# Substitutions in an antibody against a Streptomyces EIIB domain protein

The target is a PTS EIIB type-1 domain-containing protein from Streptomyces, and the sequence used here may be just one domain of it.

Target sequence: MPALSGEQDPGPASGEPGPDALAILRGVGGRENVTRLTHCFVRLRFRLSDPDATDLDALRAHPLVAFAVWQADELHIAPRRDLFRLFAELREALGAAGTP

The binder is an antibody Fv, numbered sequentially along each chain rather than by an antibody scheme.

Starting design: VH: QVQLVQSGAEVKKPGASVKVSCKASGYTFTSNNMHWVRQAPGQGLEWIGYIGPGSGSTYYNQKFKNRVTMTRDTSTSTAYMELSRLRSEDTAVYYCARRTHSRKLPTPLIDIWGQGTTLTVSS VL: DIQMTQSPSSLSASVGDRVTITCKASQSVSFDDIHFLNWYQQKPGKAPKLLIYAASTLQSGVPSRFSGSGSGTDFTLTISPVQAEDFATYYCQQDRSYPLTFGAGTKLELK

The predicted pose of the binder on its target:
């Protein structure tokens, strides 16, 4: 997406998400468990193939996570900050694994 | 039916260590984190930390971080908590407790507790 | 750390009474309409038993005479009418942030 200014931005485009994004991926059951990722203004919203593969304790223990809860068949994770950076890192990591 | 059965009472001297076991049955041991909570005589409840029995990952209350070690043996469905450099104020009943979550619950919860293990630390 | 303050520390009641136990958190344990506040009952020599989670949701098998309410920093457990088997110690517990913390307890005694 980002042309000159945004091309090769320091995202996880190299296939290695940052440590915060990686912790979130582990907590939601891994890349292969994520069938859809969207966001609102304050929350990441995950649809998961196996909801029981989540580790809500680990997610809620992470310093960047304000809460993690199930709502409307989605796992909602509200970061304390950096929502858009985390979303971008997660999307790159999920795209690199072949997830739409 | 879900059960958590803990090891028996312990008497220790200051400076020693104790290792409490918690054997789980009636559910898939690796599916649920195990929390540990203690209760001094006549006192309230104090959270110690948890272990993810599938991953082995731990998270400890800072108060205990340098003295507590949580482990597990997935082949026997048993969680362990070891507390070292014991002091008299570590005298308490120690509980293991199962963490439960699902997409049907608004928040995760702790639903099943072991019977407790009494630790007495005295000189 | 979030401190949980319960009041009263003890109270006496007769079978049939309505009793109310208050729990205050040192900072909010709610986010939007999600309340990370639980209530436990503990009888002597026994492990705690979960009564209420998410401030107001009864755990399976818990009688409807138990109810919870509140949001933010202020929460209430109500038992109405009190039954003989309800004489016990009650603890609130926040699950908003680690370390998980409990109130000091409220002992409900038979008058």
């Amino acid at each position: 997406m980002p042309a000159l200014s945004g091309e090769q931005d320091p995202g996880p485009a190299s296939g290695e998400p940052g440590p915060d994004a990686l912790a979130i991926l582990r907590g939601v059951g891994g890349r292969e468990n994520v069938t859809r990722l969207t966001h609102c203004f304050v929350r990441l919203r995950f649809r998961l193939s196996d909801p029981d593969a989540t580790d809500l304790d680990a997610l809620r223990a992470h310093p960047l996570v304000a809460f993690a809860v199930w709502q409307a068949d989605e796992l909602h994770i509200a970061p304390r900050r950096d929502l858009f950076r985390l979303f971008a890192e997660l999307r790159e990591a999920l795209g690199a694994a072949g997830t739409p | 039916q879900v059960q958590l059965v803990q090891s028996g009472a312990e008497v220790k001297k200051p400076g020693a260590s104790v290792k409490v076991s918690c054997k789980a049955s009636g559910y898939t041991f690796t599916s649920n984190n195990m929390h540990w909570v203690r209760q001094a005589p006549g006192q309230g409840l104090e959270w110690i930390g948890y272990i993810g029995p599938g991953s082995g990952s731990t998270y400890y209350n800072q108060k205990f971080k340098n003295r507590v070690t949580m482990t597990r043996d997935t082949s026997t469905s048993t969680a362990y908590m070891e507390l070292s450099r014991l002091r008299s104020e570590d005298t308490a009943v120690y509980y293991c407790a199962r963490r439960t979550h699902s997409r049907k619950l608004p928040t995760p919860l702790i639903d099943i507790w072991g019977q407790g293990t009494t630790l007495t630390v005295s000189s | 750390d979030i401190q949980m303050t319960q009041s009263p520390s003890s109270l006496s009641a007769s079978v049939g009474d309505r009793v109310t136990i208050t729990c205050k958190a040192s900072q909010s344990v709610s986010f939007d309409d999600i309340h990370f506040l639980n209530w436990y009952q503990q009888k002597p020599g026994k492990a705690p038993k979960l009564l209420i989670y998410a401030a107001s949701t009864l755990q399976s098998g818990v009688p409807s005479r138990f109810s919870g309410s509140g949001s933010g920093t202020d929460f209430t457990l109500t038992i109405s009418p009190v039954q003989a088997e309800d004489f016990a110690t009650y603890y609130c517990q926040q699950d908003r942030s680690y370390p998980l913390t409990f109130g000091a307890g409220t002992k409900l005694e038979l008058k």

The site on the target has a helical stretch, presenting Leu56, Asp57, Arg60 and Ala61, and a largely hydrophobic strand running from Ala66 to Gln71. Loops contribute Arg43, Thr54 and Asp55. The heavy chain and light CDR3 mainly face the helical stretch, while light CDR1 lies over the strand.

All structures and changes in binding described here come from computation, and none has been measured. Each round makes a substitution in the current lead, the best design so far, and is compared with it.

## Round 1: light Phe31Tyr

With light Phe31Tyr, the design ranks far higher than the start. The phenylalanine in light CDR1 rests against target Phe67, and tyrosine keeps that contact while also reaching target Ala66. Elsewhere, heavy Tyr50 loses its hydrogen bond to the backbone of target Asp57.

The slightly longer aromatic side chain may cover the strand better, though so modest a change in contacts does not fully explain the gain. This variant becomes the current lead.

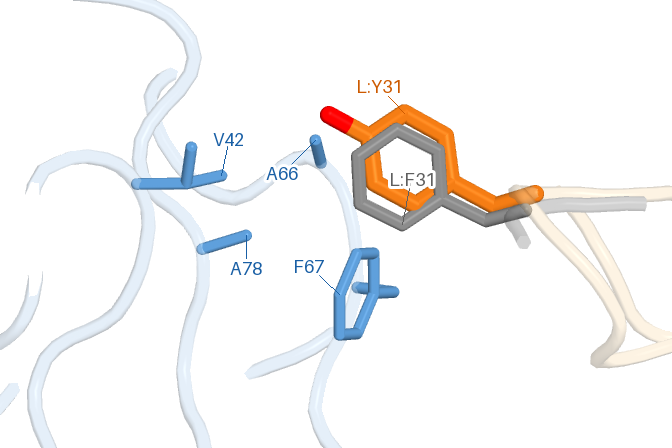
Light Phe31Tyr is shown with the old side chain in gray, the new one in orange, and target Val42, Ala66, Phe67 and Ala78 in blue. The close-ups each come from a single predicted structure, whose polar contacts are dashed; the text goes by what most predictions agree on, which may be fewer bonds.

## Round 2: heavy Asn33Ser

Computed binding goes down sharply with heavy Asn33Ser. In heavy CDR1, asparagine hydrogen-bonds to target Asp55 and Asp57 and sits snugly against the latter. Serine retains only the bond to Asp57, probably because it is too short to span the aspartates.

Heavy Tyr50 regains its bond to the target Asp57 backbone and heavy Pro53 meets target Asp55, but these do not make up the loss.

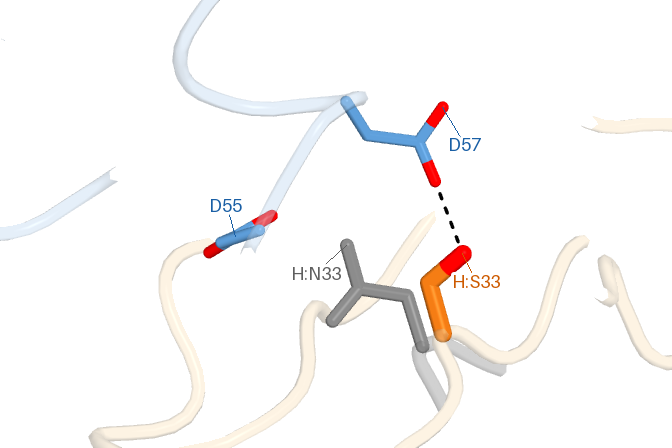
Heavy Asn33Ser is shown beside target Asp55 and Asp57.

## Round 3: heavy Asn33Lys

Heavy Asn33Lys is expected to give a much weaker binder. A positive charge might seem a natural partner for target Asp55 and Asp57, but the variant cannot be placed reliably on the target, so its contacts are unknown. Lysine may be too long for a space where the compact amide of asparagine fits. Asparagine stays.

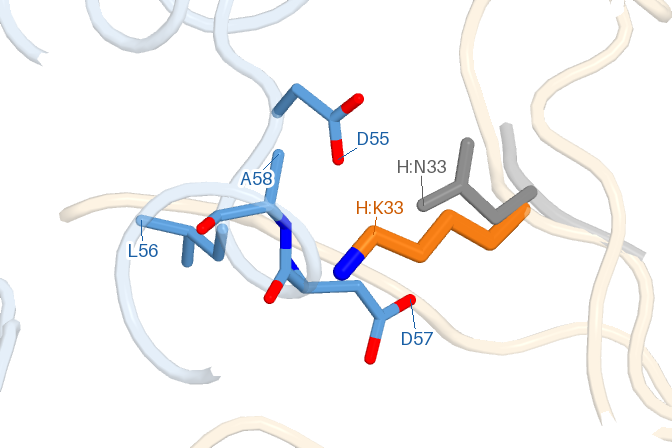
Heavy Asn33Lys is overlaid on the earlier design's pose, with target Asp55, Leu56, Asp57 and Ala58.

## Round 4: heavy His35Asn

Heavy His35Asn is predicted to destabilize the complex greatly. This CDR1 histidine hydrogen-bonds to target Asp57, whereas the shorter asparagine makes no lasting contact with the target.

Heavy Pro108 also loses contact with target Arg60, and light Tyr98 no longer rests against target Asp57, although heavy Tyr50 recovers its bond to that residue's backbone. Histidine, which is kept, seems to supply reach and to help seat its neighbours.

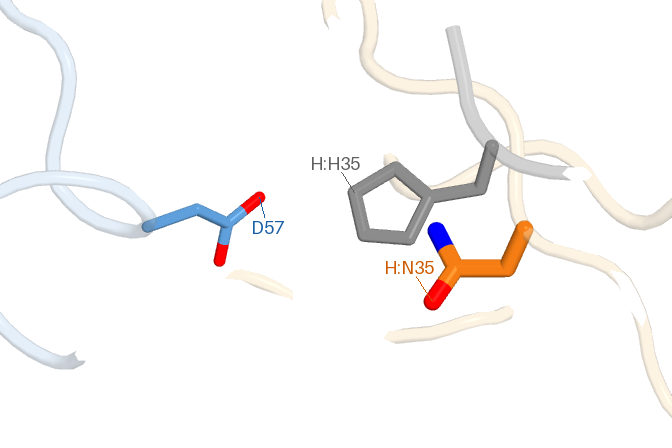
Heavy His35Asn appears next to target Asp57.

## Round 5: heavy His101Gln

Computed binding goes up with heavy His101Gln. The histidine in heavy CDR3 lies against target Asp52 and Leu56. Glutamine gives up Asp52 but stays against Leu56, and adds hydrogen bonds to the backbone of target Thr54 and Leu56 and to the Thr54 side chain.

A flexible amide that both donates and accepts hydrogen bonds plausibly suits this exposed backbone better than a ring does. Heavy Gln101 joins light Tyr31 in the current lead.

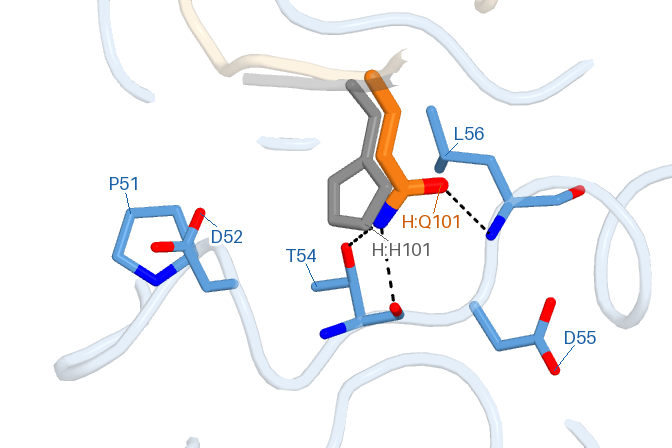
Heavy His101Gln is drawn with target Pro51, Asp52, Thr54, Asp55 and Leu56.

## Round 6: light Tyr98Gln

The light Tyr98Gln variant ranks lower. Tyrosine in light CDR3 hydrogen-bonds to target Asp57 and lies across Asp57, Arg60 and Ala61. Glutamine bonds to the Asp57 backbone instead and keeps close packing only with Ala61.

Heavy Pro106 also loses its backbone bond with target Trp70, while heavy Tyr50 gains a bond to the target Ala58 backbone. The broad ring probably covers the helix in a way that a slender side chain cannot, and tyrosine is retained.

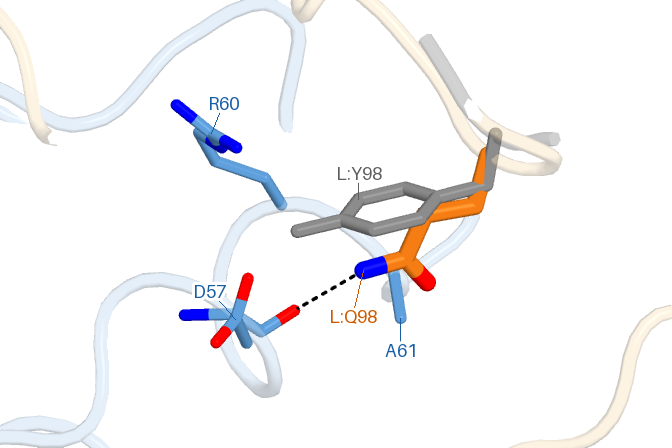
Light Tyr98Gln is shown with target Asp57, Arg60 and Ala61.

## Round 7: light Asp95Asn

Light Asp95Asn sends computed binding steeply down. The CDR3 aspartate forms a salt bridge with target Arg60, along with a backbone hydrogen bond. Asparagine keeps the backbone bond but replaces the salt bridge with a neutral hydrogen bond, and heavy Tyr50 picks up a bond to the target Asp57 backbone.

Because the side chains are nearly the same shape, the comparison points to negative charge as the important feature. The current lead is unchanged.

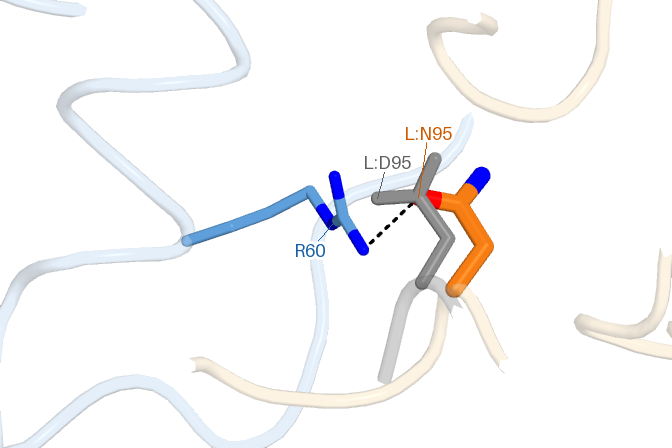
Light Asp95Asn appears beside target Arg60.

## Round 8: heavy Asn33Ser

Heavy Asn33Ser, now made in a design carrying heavy Gln101, is expected to yield a weaker binder. Serine again holds target Asp57 and loses the hydrogen bond to Asp55, with the same added contacts from heavy Tyr50 and Pro53. The penalty is smaller than in round 2, but its direction again suggests that the link to Asp55 is worth keeping.

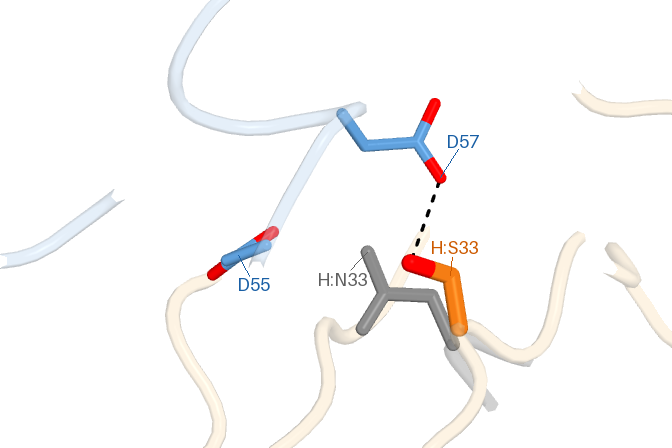
Heavy Asn33Ser is drawn with target Asp55 and Asp57.

## Round 9: light Asp95Gly

A large destabilization of the complex is predicted for light Asp95Gly. Glycine preserves the backbone hydrogen bond to target Arg60 but has no side chain for a salt bridge. The bond between heavy Pro106 and target Trp70 also disappears, while heavy Tyr50 gains a bond to the target Ala58 backbone. As with asparagine, the missing charge is the likely cause.

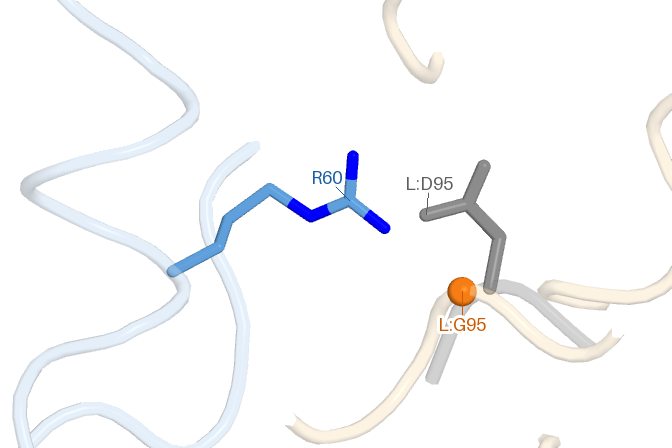
Light Asp95Gly is shown near target Arg60.

## Round 10: heavy Asn33Tyr

Heavy Asn33Tyr ranks far below the current lead. No dependable model of the complex emerges to show what replaces the hydrogen bonds to target Asp55 and Asp57. The ring may simply be too bulky. Taken with serine and lysine, this suggests a position that needs a polar side chain of closely matched length.

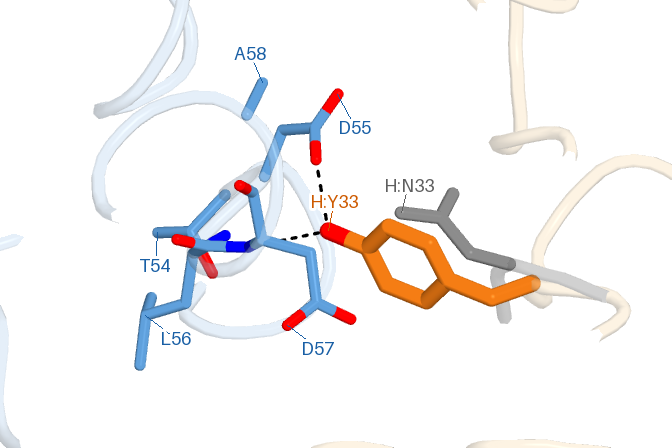
Heavy Asn33Tyr appears with target Thr54, Asp55, Leu56, Asp57 and Ala58.

## Round 11: heavy Arg99Tyr

A much weaker binder is expected from heavy Arg99Tyr. The CDR3 arginine lies against target Asp57 and forms a salt bridge with it, despite the nearby positive charge of target Arg60.

The variant's placement is too uncertain to assign contacts. Tyrosine cannot form a salt bridge, however, so the attraction to Asp57 may well outweigh any repulsion from Arg60. Arginine remains.

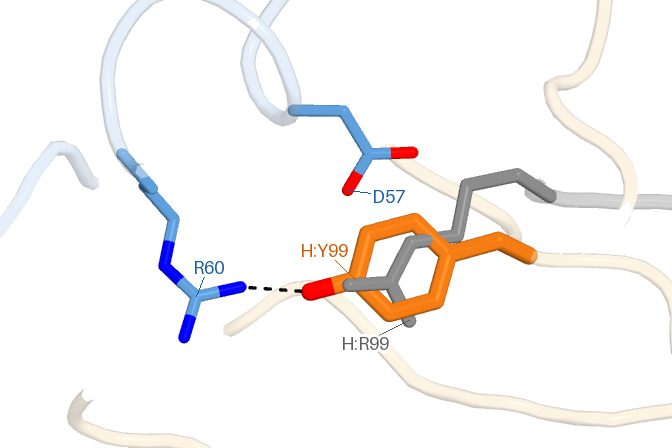
Heavy Arg99Tyr is drawn beside target Asp57 and Arg60.

## Round 12: heavy Tyr50Val

With heavy Tyr50Val, computed binding drops a long way. Both side chains contact target Asp57 from heavy CDR2, and the only contact lost is between heavy Pro108 and target Arg60.

These contacts do little to explain so large a fall. The tyrosine ring, which stays, might brace the surrounding binding site in a way that valine cannot.

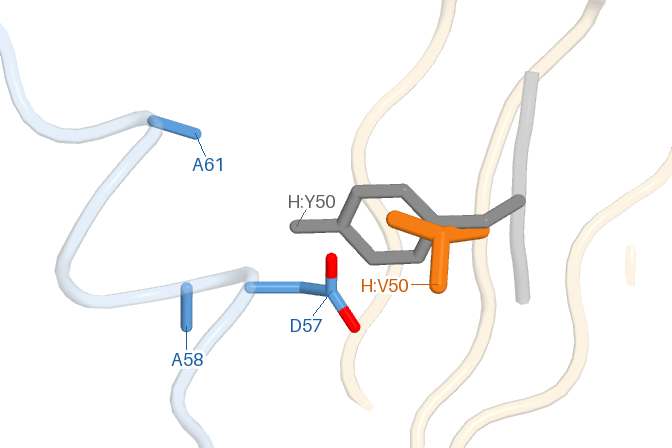
Heavy Tyr50Val is shown with target Asp57, Ala58 and Ala61.

## Round 13: light Asp95Tyr

The design carrying light Asp95Tyr ranks much lower. It has no trustworthy bound structure, so its new contacts cannot be read. Tyrosine removes the charge that pairs with target Arg60 and adds considerable bulk. Small, similar-sized and large neutral replacements all fare poorly here, which strengthens the case for keeping the carboxylate.

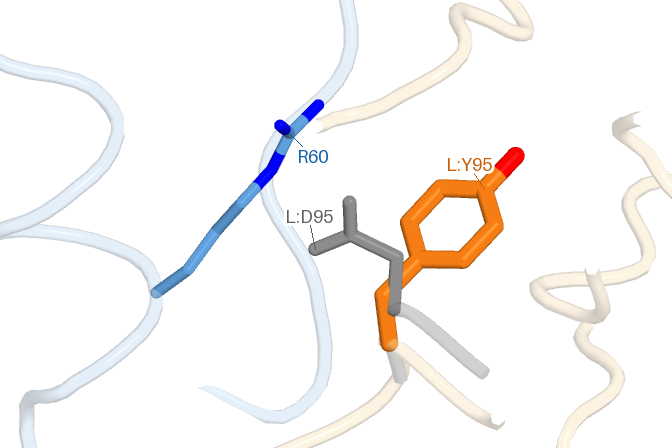
Light Asp95Tyr is drawn next to target Arg60.

## Round 14: light Asp32Gln

Light Asp32Gln leaves computed binding about the same. The CDR1 aspartate forms a salt bridge with target Arg43, and glutamine offers a hydrogen bond in its place.

A neutral partner appears sufficient for this loop arginine, in contrast to target Arg60 on the helix. Salt bridges that look alike in a model can thus differ widely in value. With no gain, the current lead keeps aspartate.

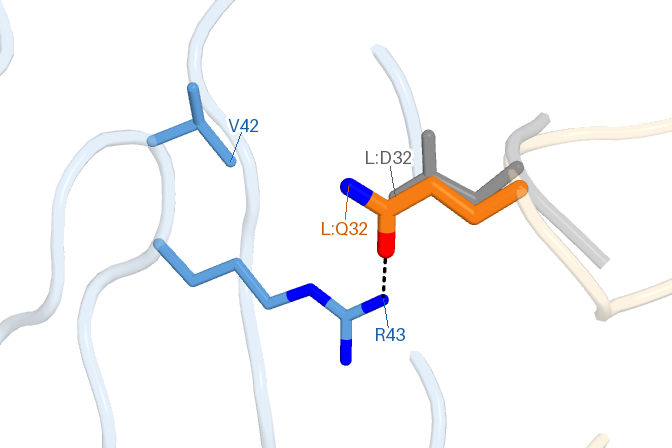
Light Asp32Gln appears with target Val42 and Arg43.

## Round 15: heavy Pro108Asp

Heavy Pro108Asp is predicted to destabilize the complex. The CDR3 proline nestles against target Leu56 and Arg60. Aspartate keeps the Leu56 contact and forms a salt bridge with Arg60, but also brings its negative charge close to target Asp57. Heavy Tyr50 adds a bond to the target Ala58 backbone.

Repulsion, together with the loss of proline's rigidity, probably costs more than the new bonds return. Proline is kept.

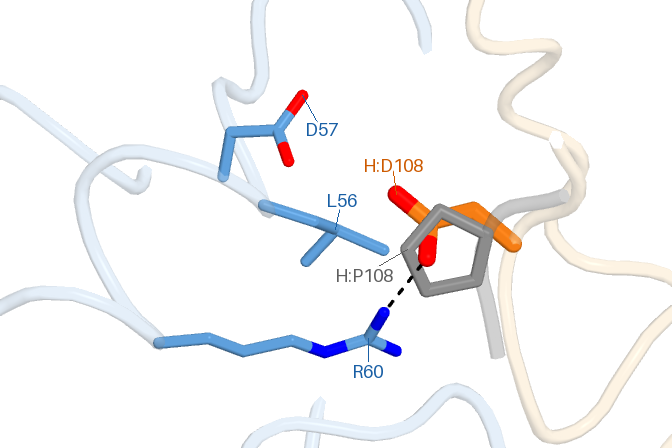
Heavy Pro108Asp is shown among target Leu56, Asp57 and Arg60.

## Round 16: heavy Pro106Glu

Computed binding falls sharply with heavy Pro106Glu. The backbone of this CDR3 proline hydrogen-bonds to the backbone of target Trp70. Glutamate loses that bond and only grazes target Arg60, Ala68, Val69 and Trp70. A new bond from heavy Tyr50 to the target Ala58 backbone does not compensate.

Proline likely holds the loop in a shape that meets the strand, so a side chain can matter even when the backbone makes the contact. The substitution is not carried forward.

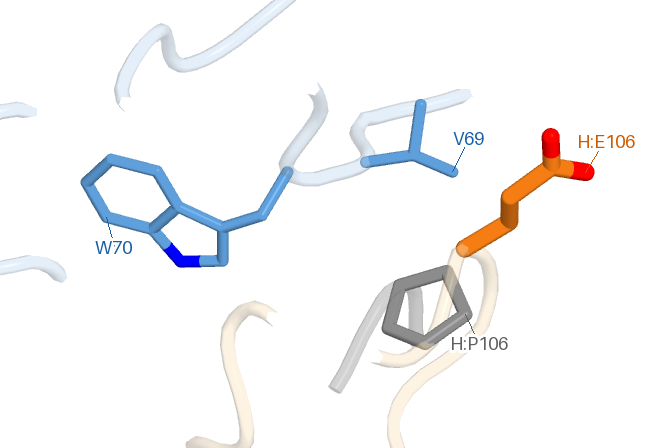
Heavy Pro106Glu is drawn with target Val69 and Trp70.

## Round 17: light Ile34Tyr

Light Ile34Tyr is predicted to stabilize the complex. Isoleucine in light CDR1 contacts only target Val69. Tyrosine keeps that contact, extends over target Phe67 and hydrogen-bonds to target Gln71.

The ring seems well suited to the hydrophobic face of the strand, with a hydroxyl available for the polar residue further along. The substitution enters the current lead.

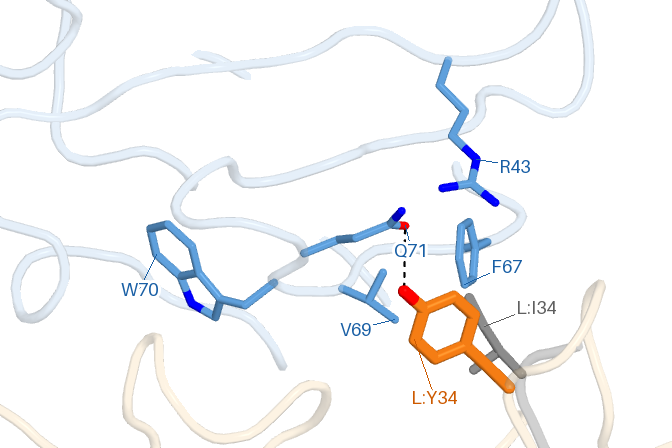
Light Ile34Tyr appears with target Arg43, Phe67, Val69, Trp70 and Gln71.

## The resulting design

The best design overall carries light Phe31Tyr + heavy His101Gln + light Ile34Tyr. It ranks far higher than the start, and its interface is predicted with confidence.

Final design: VH: QVQLVQSGAEVKKPGASVKVSCKASGYTFTSNNMHWVRQAPGQGLEWIGYIGPGSGSTYYNQKFKNRVTMTRDTSTSTAYMELSRLRSEDTAVYYCARRTQSRKLPTPLIDIWGQGTTLTVSS VL: DIQMTQSPSSLSASVGDRVTITCKASQSVSYDDYHFLNWYQQKPGKAPKLLIYAASTLQSGVPSRFSGSGSGTDFTLTISPVQAEDFATYYCQQDRSYPLTFGAGTKLELK

In this model, light Tyr31 lies against target Phe67 and Ala78 rather than Ala66. Heavy Gln101 keeps its hydrogen bonds to target Thr54, though its Leu56 contacts no longer appear.

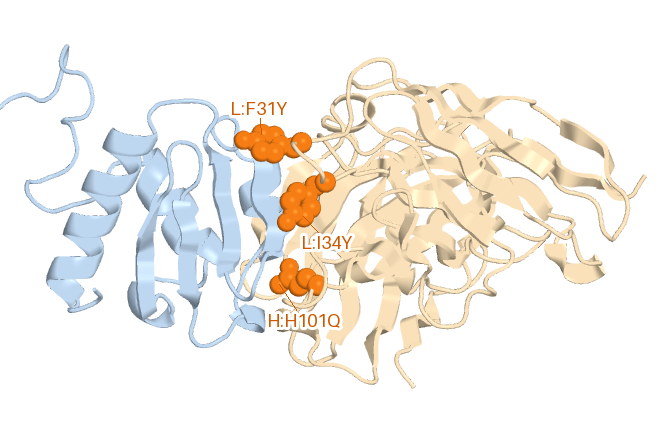
The whole final complex is shown with the target in pale blue, the binder in pale orange, and the side chains that differ from the start as orange spheres.

## What this target wants from a binder

At the helical stretch, the predictions favor closely fitted polar partners. Target Asp57 is surrounded by heavy Asn33, His35 and Arg99, which supply a compact amide that also reaches target Asp55, a hydrogen-bonding ring and a positive charge. The aromatic rings of heavy Tyr50 and light Tyr98 complete the enclosure. Target Arg60 calls for a negative charge at light position 95, and target Thr54 is well served by a flexible amide at heavy position 101.

Along the strand, the predictions favor tyrosines at light positions 31 and 34, which join light Phe36 over the patch formed by target Phe67 and Val69. Prolines are preferred to the acidic residues tried at heavy positions 106 and 108. Light position 32 is more forgiving, accepting aspartate or glutamine opposite target Arg43.

The changes to avoid, on these predictions, are neutralizing light Asp95, trading heavy Arg99 for an aromatic ring, shrinking the side chains around target Asp57, crowding heavy position 33, and placing an acid for target Arg60 where it also sits close to Asp57.